# Substitutions in an antibody Fv directed at an Aha1-like domain

The target was the Activator of Hsp90 ATPase homologue 1/2-like C-terminal domain-containing protein from Bacteroidota.

Target sequence: MEFTLKTTLNAQAKDIYNAWISSEGHTKMTGGKATASNKIGGSFTAWNGYIQGENLVLEQDKRIVQSWRTSQFESHEEDSQVEVLLVEKGDSTELTLIHSKVPESGEHYIKGWDEHYFQPMKKYFTKN

Starting Fv, with each chain numbered sequentially: VH: QVQLKQSDAELVKPGASVKISCKASGYTFTHYNIHWVKQKPEQGLDWIGYINAYADVTKYNEKFKDKVTLTADKSSSTASMHLNSLTSEDSAVYFCKRGDRYPDYWGQGTTLTVSS VL: DILMTQSHKFMSTSVGDRVSITCKASQDVGKYLAWYQQKPGRSPKVLIYSISKRFTGVPDRFTGSGSGTDFTLTISNVQSEDLTDYFCQQSRNAQVTFGVGTKLELK

Every structure and every effect on binding described here was a computational prediction, not a measurement.

## Round 1

Relative to the starting design, the first incumbent, heavy N33L made the predicted interaction far weaker. The asparagine had rested against target Q72 and hydrogen-bonded to both its backbone and target E74. The variant had no reliable pose, but leucine's side chain cannot form hydrogen bonds, which probably explained the loss.

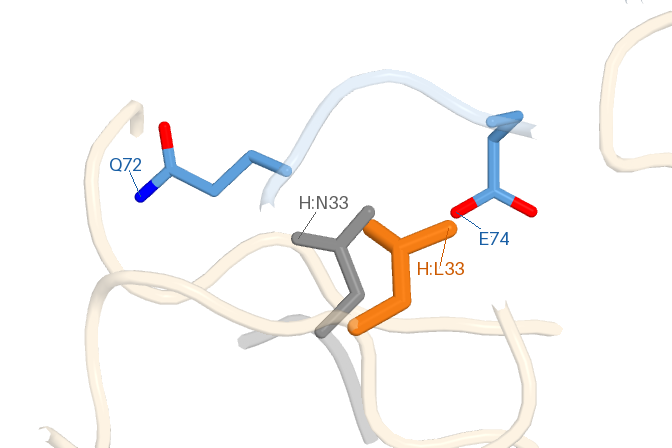
Heavy N33L overlaid on the incumbent's pose, with the old side chain gray, the new one orange, and target Q72 and E74 blue. Each close-up shows one of several predicted models, with close polar atoms joined by dashes; the text goes by what most predictions agree on, which may be fewer bonds.

## Round 2

Predicted binding after heavy H31Y, light Y32F and light R92N was about the same, so the incumbent stayed. Like the histidine, heavy Y31 lay against target Y50 and made a backbone hydrogen bond to target S71. Light F32 still met target S75 and H76, suggesting that the hydroxyl was dispensable, while light 92 only grazed H76 in either form.

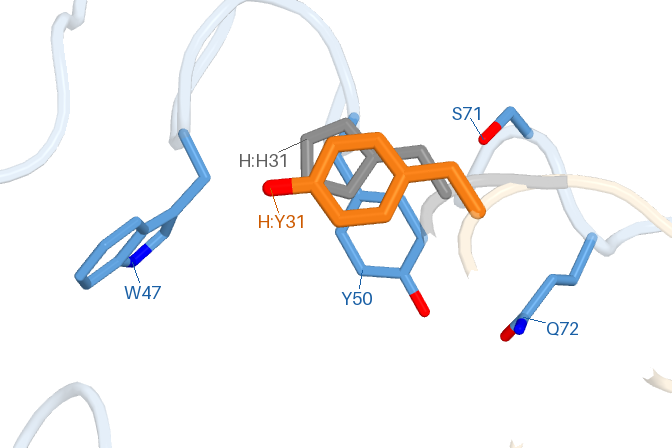
Heavy H31Y beside target W47, Y50, S71 and Q72.

## Round 3

The computed effect of heavy Y50R with heavy V57A was unfavorable, and the pair was dropped. Heavy Y50 had packed against target E74, whereas heavy V57 only brushed target S105. Arginine might seem a natural partner for glutamate, yet the variant could not be placed with confidence. Losing the ring was a plausible cause, although the substitutions were not separated.

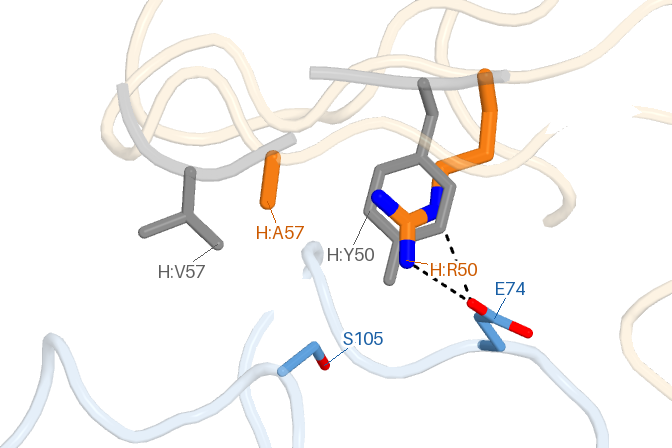
Heavy Y50R and V57A with target E74 and S105.

## Round 4

Computationally, the binder carrying heavy Y50K, light R92H and light A94L bound far less favorably than the incumbent and was set aside. No dependable pose emerged. Both light residues had scarcely reached target H76, so suspicion fell again on removing the heavy Y50 ring from target E74, though a bulkier light 94 could also have interfered.

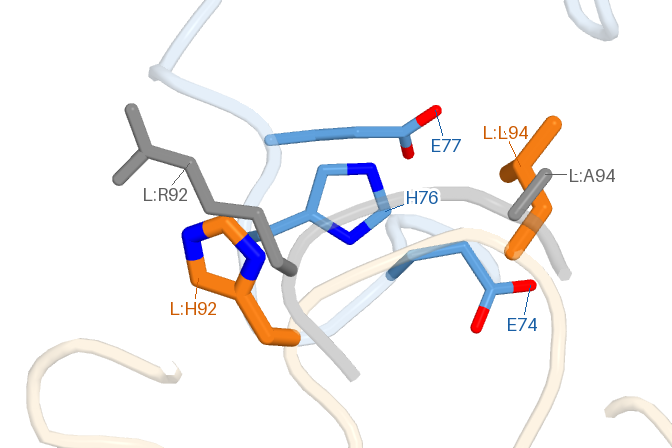
Light A94L and R92H near target E74, H76 and E77.

## Round 5

Heavy H35G and heavy Y50S were evaluated together, and this binder was predicted to bind far more weakly than the incumbent. Both original residues had engaged target E74, the histidine by a hydrogen bond and the tyrosine by packing. Glycine and serine presumably left the glutamate poorly enclosed, but the discarded variant gave no trustworthy structure to confirm it.

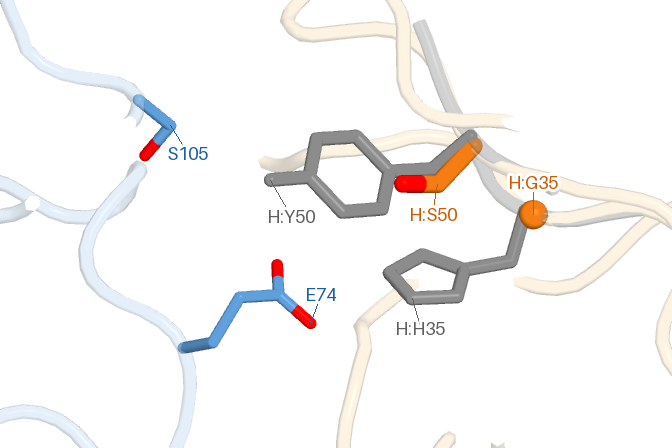
Heavy Y50S and H35G superimposed on the incumbent's pose, with target E74 and S105.

## Round 6

Relative to the incumbent, heavy N33D, Y54I and R101V made the modelled interaction far weaker and were not kept. Heavy N33 had hydrogen-bonded to target Q72 and E74, and heavy Y54 to target E115 and H116. Heavy R101 had touched target S75, close to the like-charged target R69. The new pose was uncertain. Aspartate beside E74 could have been repulsive, but lost contacts at the other two positions might also have mattered.

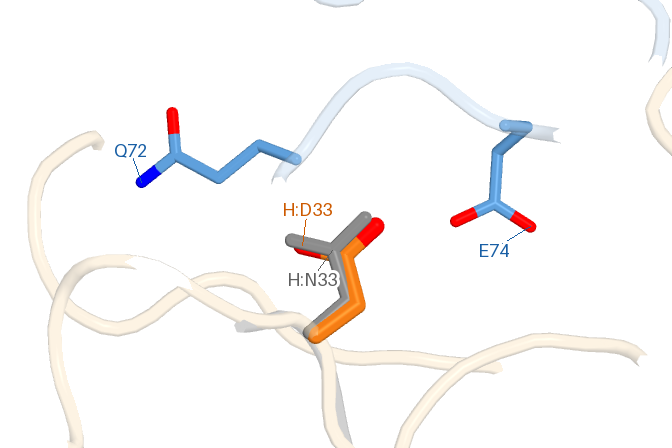
Heavy N33D laid onto the incumbent's pose beside target Q72 and E74.

## Round 7

Predicted binding after heavy K59D was far weaker, and the lysine was retained. It had made only marginal contact with target E104, too little to explain so large an effect, and the variant had no settled pose. One possibility was that reversing the charge turned a longer-range attraction to E104 into repulsion.

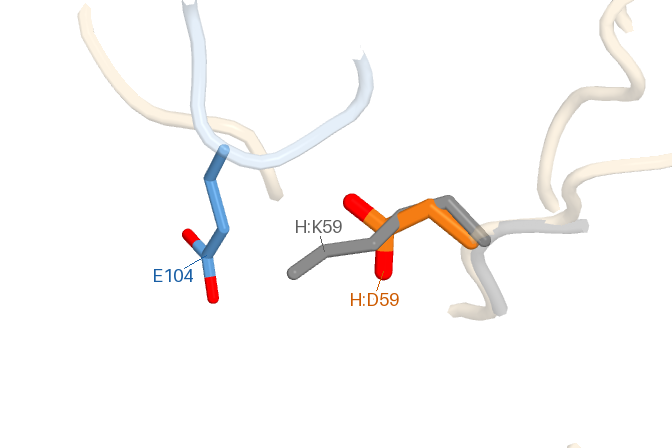
Heavy K59D overlaid on the incumbent's pose near target E104.

## Round 8

The computed effect of heavy R101Y with light N93R was essentially null, leaving the incumbent in place. Tyrosine preserved the packing against target S75 while removing a positive charge near target R69. Light 93 still only skimmed target H76, although light A94 now packed against that histidine. These apparent gains brought no net benefit, suggesting that the repulsion from R69 was minor.

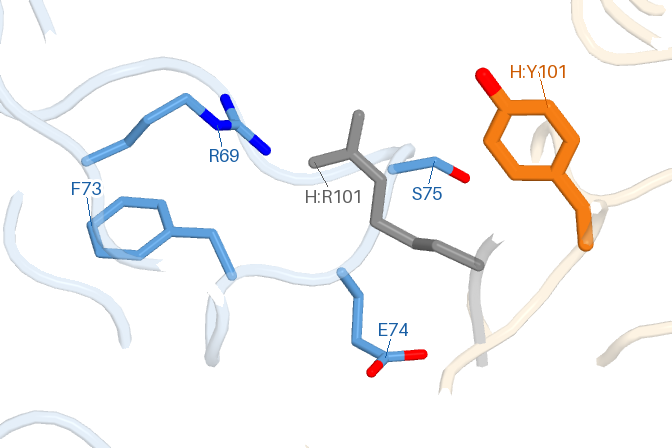
Heavy R101Y with target R69, F73, E74 and S75.

## Round 9

Computationally, the binder carrying heavy Y32R and light R92K bound far less favorably than the incumbent and was dropped. Heavy Y32 had rested on target S71, while light R92 hardly reached target H76. With no credible new pose, the cause remained an inference, but exchanging a packed ring for a flexible, charged chain seemed more disruptive than the conservative light substitution.

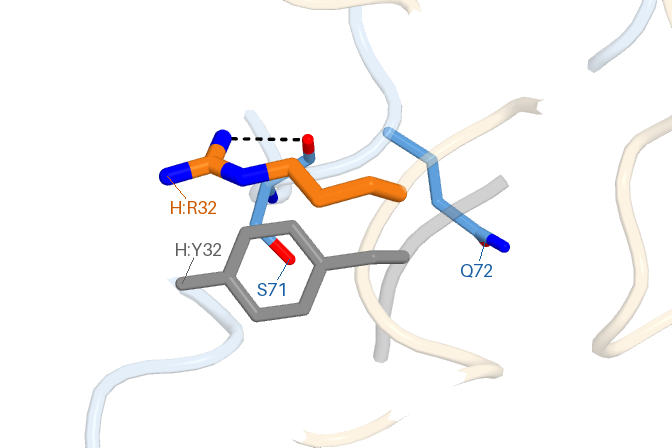
Heavy Y32R beside target S71 and Q72.

## Round 10

Heavy Y50E was evaluated alone and was predicted to bind far more weakly than the incumbent, which stayed. The tyrosine had packed against target E74, and the variant lacked a convincing pose. Repulsion between glutamates may have contributed. However, variants with arginine, lysine or serine here had also lost ground, so the missing aromatic ring was the explanation that fitted all four.

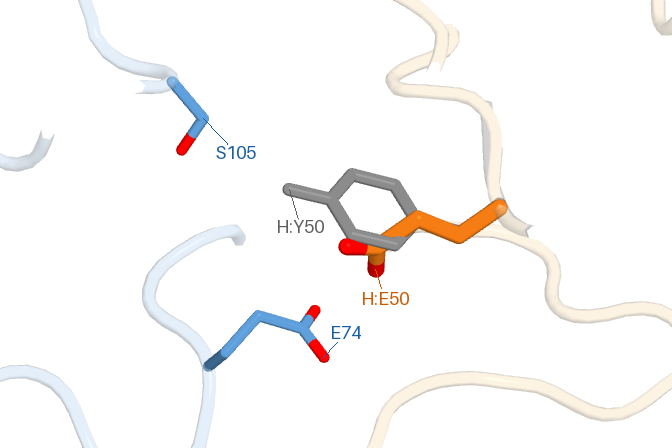
Heavy Y50E superimposed on the incumbent's pose, with target E74 and S105.

## Round 11

Relative to the incumbent, heavy H31Y with light Y32L made the predicted interaction stronger, and both were carried forward. Heavy Y31 kept the packing against target Y50 and the backbone hydrogen bond to target S71. Light L32 retained target S75 but no longer packed against H76. Elsewhere, heavy D100 lost its close approach to the like-charged target E74, and light S91 lost a hydrogen bond to S75.

A larger ring against target Y50 or reduced repulsion could have helped. Heavy H31Y had been part of a neutral combination in round 2, which hinted at a role for the leucine, but neither substitution was tested alone.

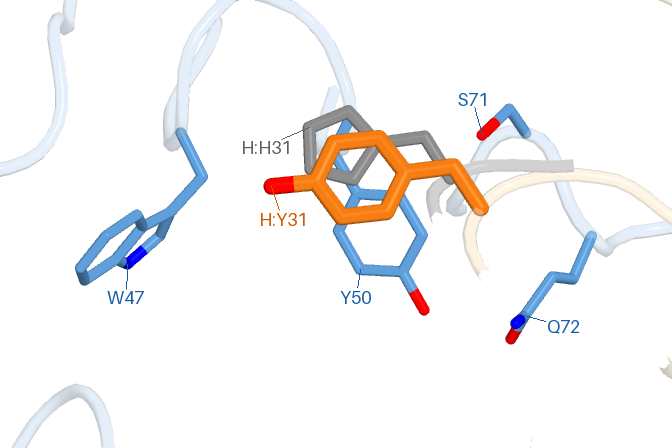
Heavy H31Y among target W47, Y50, S71 and Q72.

## Round 12

Predicted binding after heavy Y32F, V57I and G99R was about the same as the new incumbent's, so the set was not adopted. Heavy F32 and I57 preserved packing against target S71 and S105, respectively. Where glycine had made no steady contact, heavy R99 packed against target E74, formed a salt bridge with it and hydrogen-bonded to target S75. The cost of confining an arginine may have offset these gains, as may the renewed approach of heavy R101 to target R69.

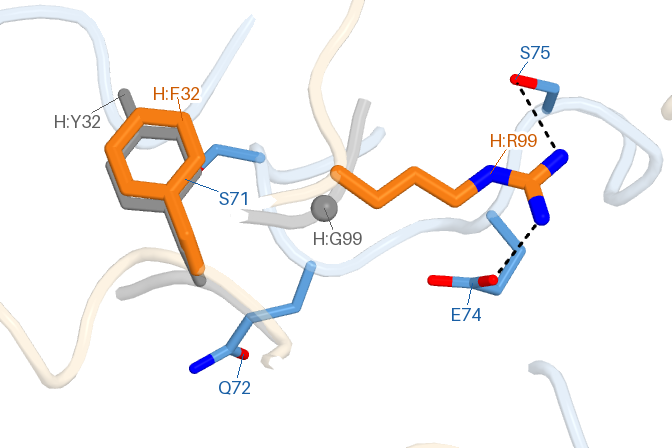
Heavy G99R and Y32F with target S71, Q72, E74 and S75.

## Round 13

The computed effect of heavy V57I alone was essentially null, and the incumbent stood. Valine already packed against target S105 in this design, and isoleucine did likewise, while heavy R101 again came near target R69. The extra carbon apparently offered little by itself.

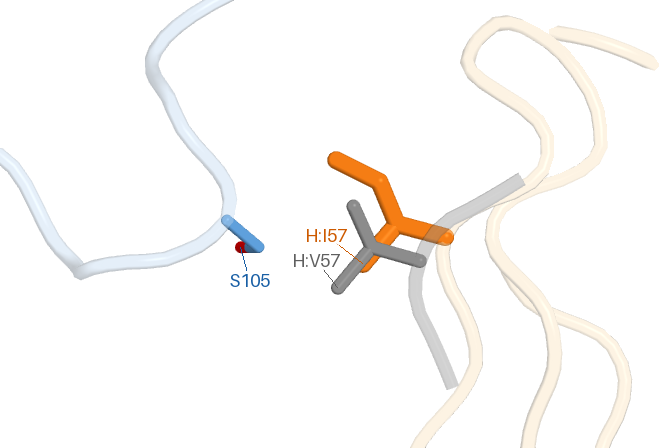
Heavy V57I beside target S105.

## Round 14

Computationally, the binder carrying heavy Y32F, heavy V57I and light S91A bound more favorably than the incumbent and replaced it. Heavy F32 still lay against target S71 and heavy I57 against target S105, while light 91 remained at the fringe of target S75 and H76. Heavy D100 moved back near the like-charged target E74.

These contacts did not explain the gain. Shedding two hydroxyls might have lowered the cost of excluding water. Rounds 12 and 13 pointed toward light S91A or the combination, without isolating either.

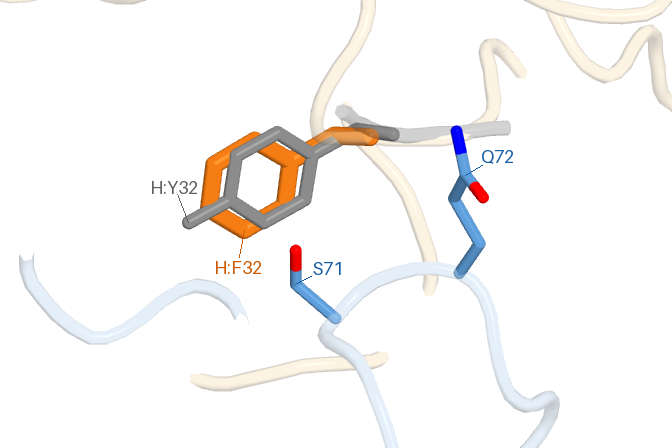
Heavy Y32F with target S71 and Q72.

## Round 15

Heavy D100N, heavy R101T and light L32F were evaluated together, and this binder was predicted to bind far more weakly than the incumbent. It had no well-defined pose and was discarded. Heavy D100 had packed against target E74 and S75 and hydrogen-bonded to both the backbone and side chain of S75. Heavy R101 had rested on target S71, and light L32 on S75.

Phenylalanine at light 32 had been tolerated in round 2, making the heavy substitutions likelier causes. Aspartate's ability to accept hydrogen bonds may have outweighed its repulsion from E74.

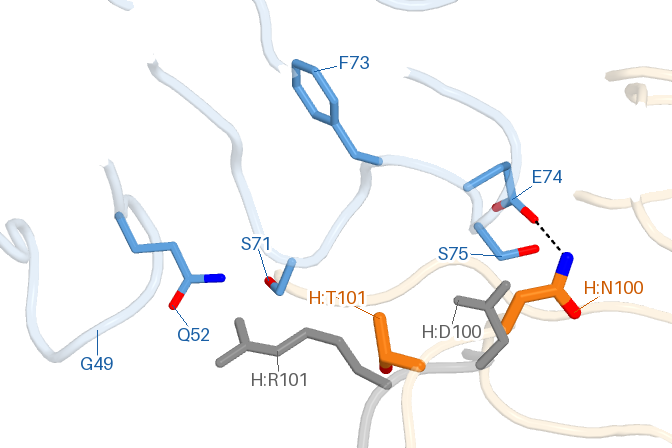
Heavy D100N and R101T with target G49, Q52, S71, F73, E74 and S75.

## Round 16

Relative to the incumbent, heavy Y54T made the predicted interaction stronger and was carried forward. By this stage the tyrosine packed against target H108. Threonine kept that contact and added a hydrogen bond to target Q72. Heavy A55 also shifted from H108 to target S105, and heavy K59 gained a salt bridge with target E104. The shorter side chain probably let the loop settle differently while placing a hydroxyl within reach of Q72.

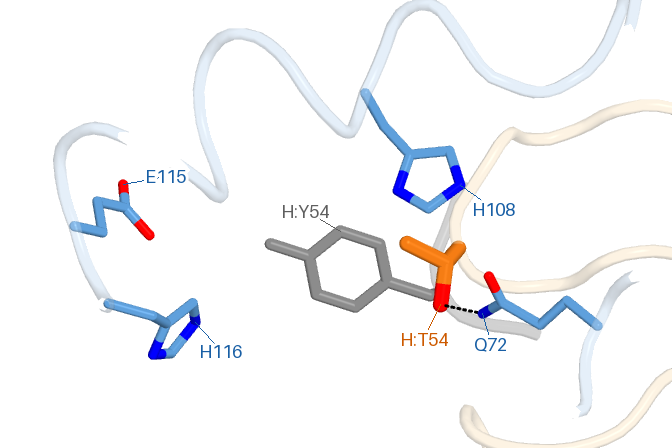
Heavy Y54T with target Q72, H108, E115 and H116.

## Round 17

Predicted binding after heavy F32W, heavy N33F and light A94D was far weaker, so the incumbent remained. Heavy F32 had packed against target S71 and light A94 against target H76, while heavy N33 had hydrogen-bonded to target E74 and the backbone of Q72. The variant could not be positioned reliably. As in round 1, a nonpolar residue at heavy 33 could not supply those bonds, though the added bulk and charge elsewhere may also have hurt.

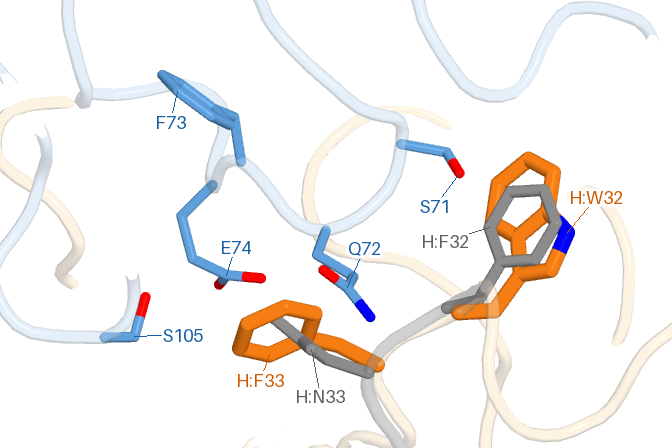
Heavy F32W and N33F laid onto the incumbent's pose, with target S71, Q72, F73, E74 and S105.

## The resulting design

The best design came from round 16 and was predicted to bind far better than the start. It carried heavy H31Y, Y32F, Y54T and V57I, with light Y32L and S91A.

Final Fv: VH: QVQLKQSDAELVKPGASVKISCKASGYTFTYFNIHWVKQKPEQGLDWIGYINATADITKYNEKFKDKVTLTADKSSSTASMHLNSLTSEDSAVYFCKRGDRYPDYWGQGTTLTVSS VL: DILMTQSHKFMSTSVGDRVSITCKASQDVGKLLAWYQQKPGRSPKVLIYSISKRFTGVPDRFTGSGSGTDFTLTISNVQSEDLTDYFCQQARNAQVTFGVGTKLELK

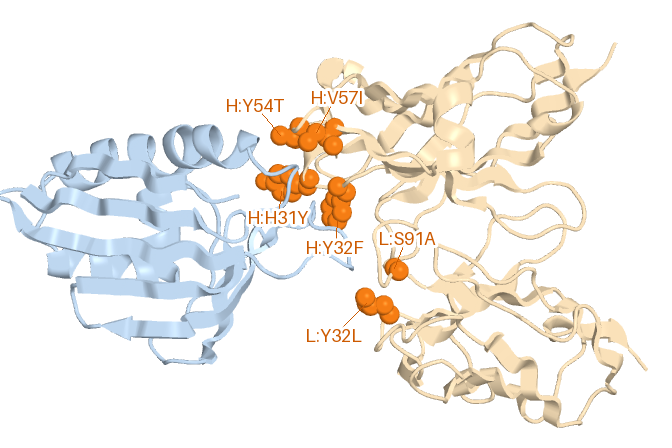
The final complex, with the target pale blue, the binder pale orange, and side chains that differ from the start as orange spheres.

## What the target wants from a binder

The predictions favored a polar grip on the target loop from S71 to H76. Heavy N33 and H35 hydrogen-bonded to target E74, heavy Y50 laid a ring against it, and heavy D100 held target S75. Around this core they favored aromatic residues at heavy 31 and 32, against target Y50 and S71, and modest nonpolar residues at light 32 and 91, although these gains arose only in combinations.

Toward target E104, S105 and H108, the predictions favored lysine at heavy 59, a branched aliphatic residue at heavy 57, and a small hydroxyl-bearing threonine at heavy 54, the only substitution to help on its own.

They argued against nonpolar residues at heavy 33, removing the ring at heavy 50, and an acid at heavy 59. Less directly, they warned against disturbing heavy H35 or D100, or placing arginine at heavy 32. No variant that added a positive charge beside target E74 improved predicted binding, so preserving its existing hydrogen bonds and packing appeared the better course.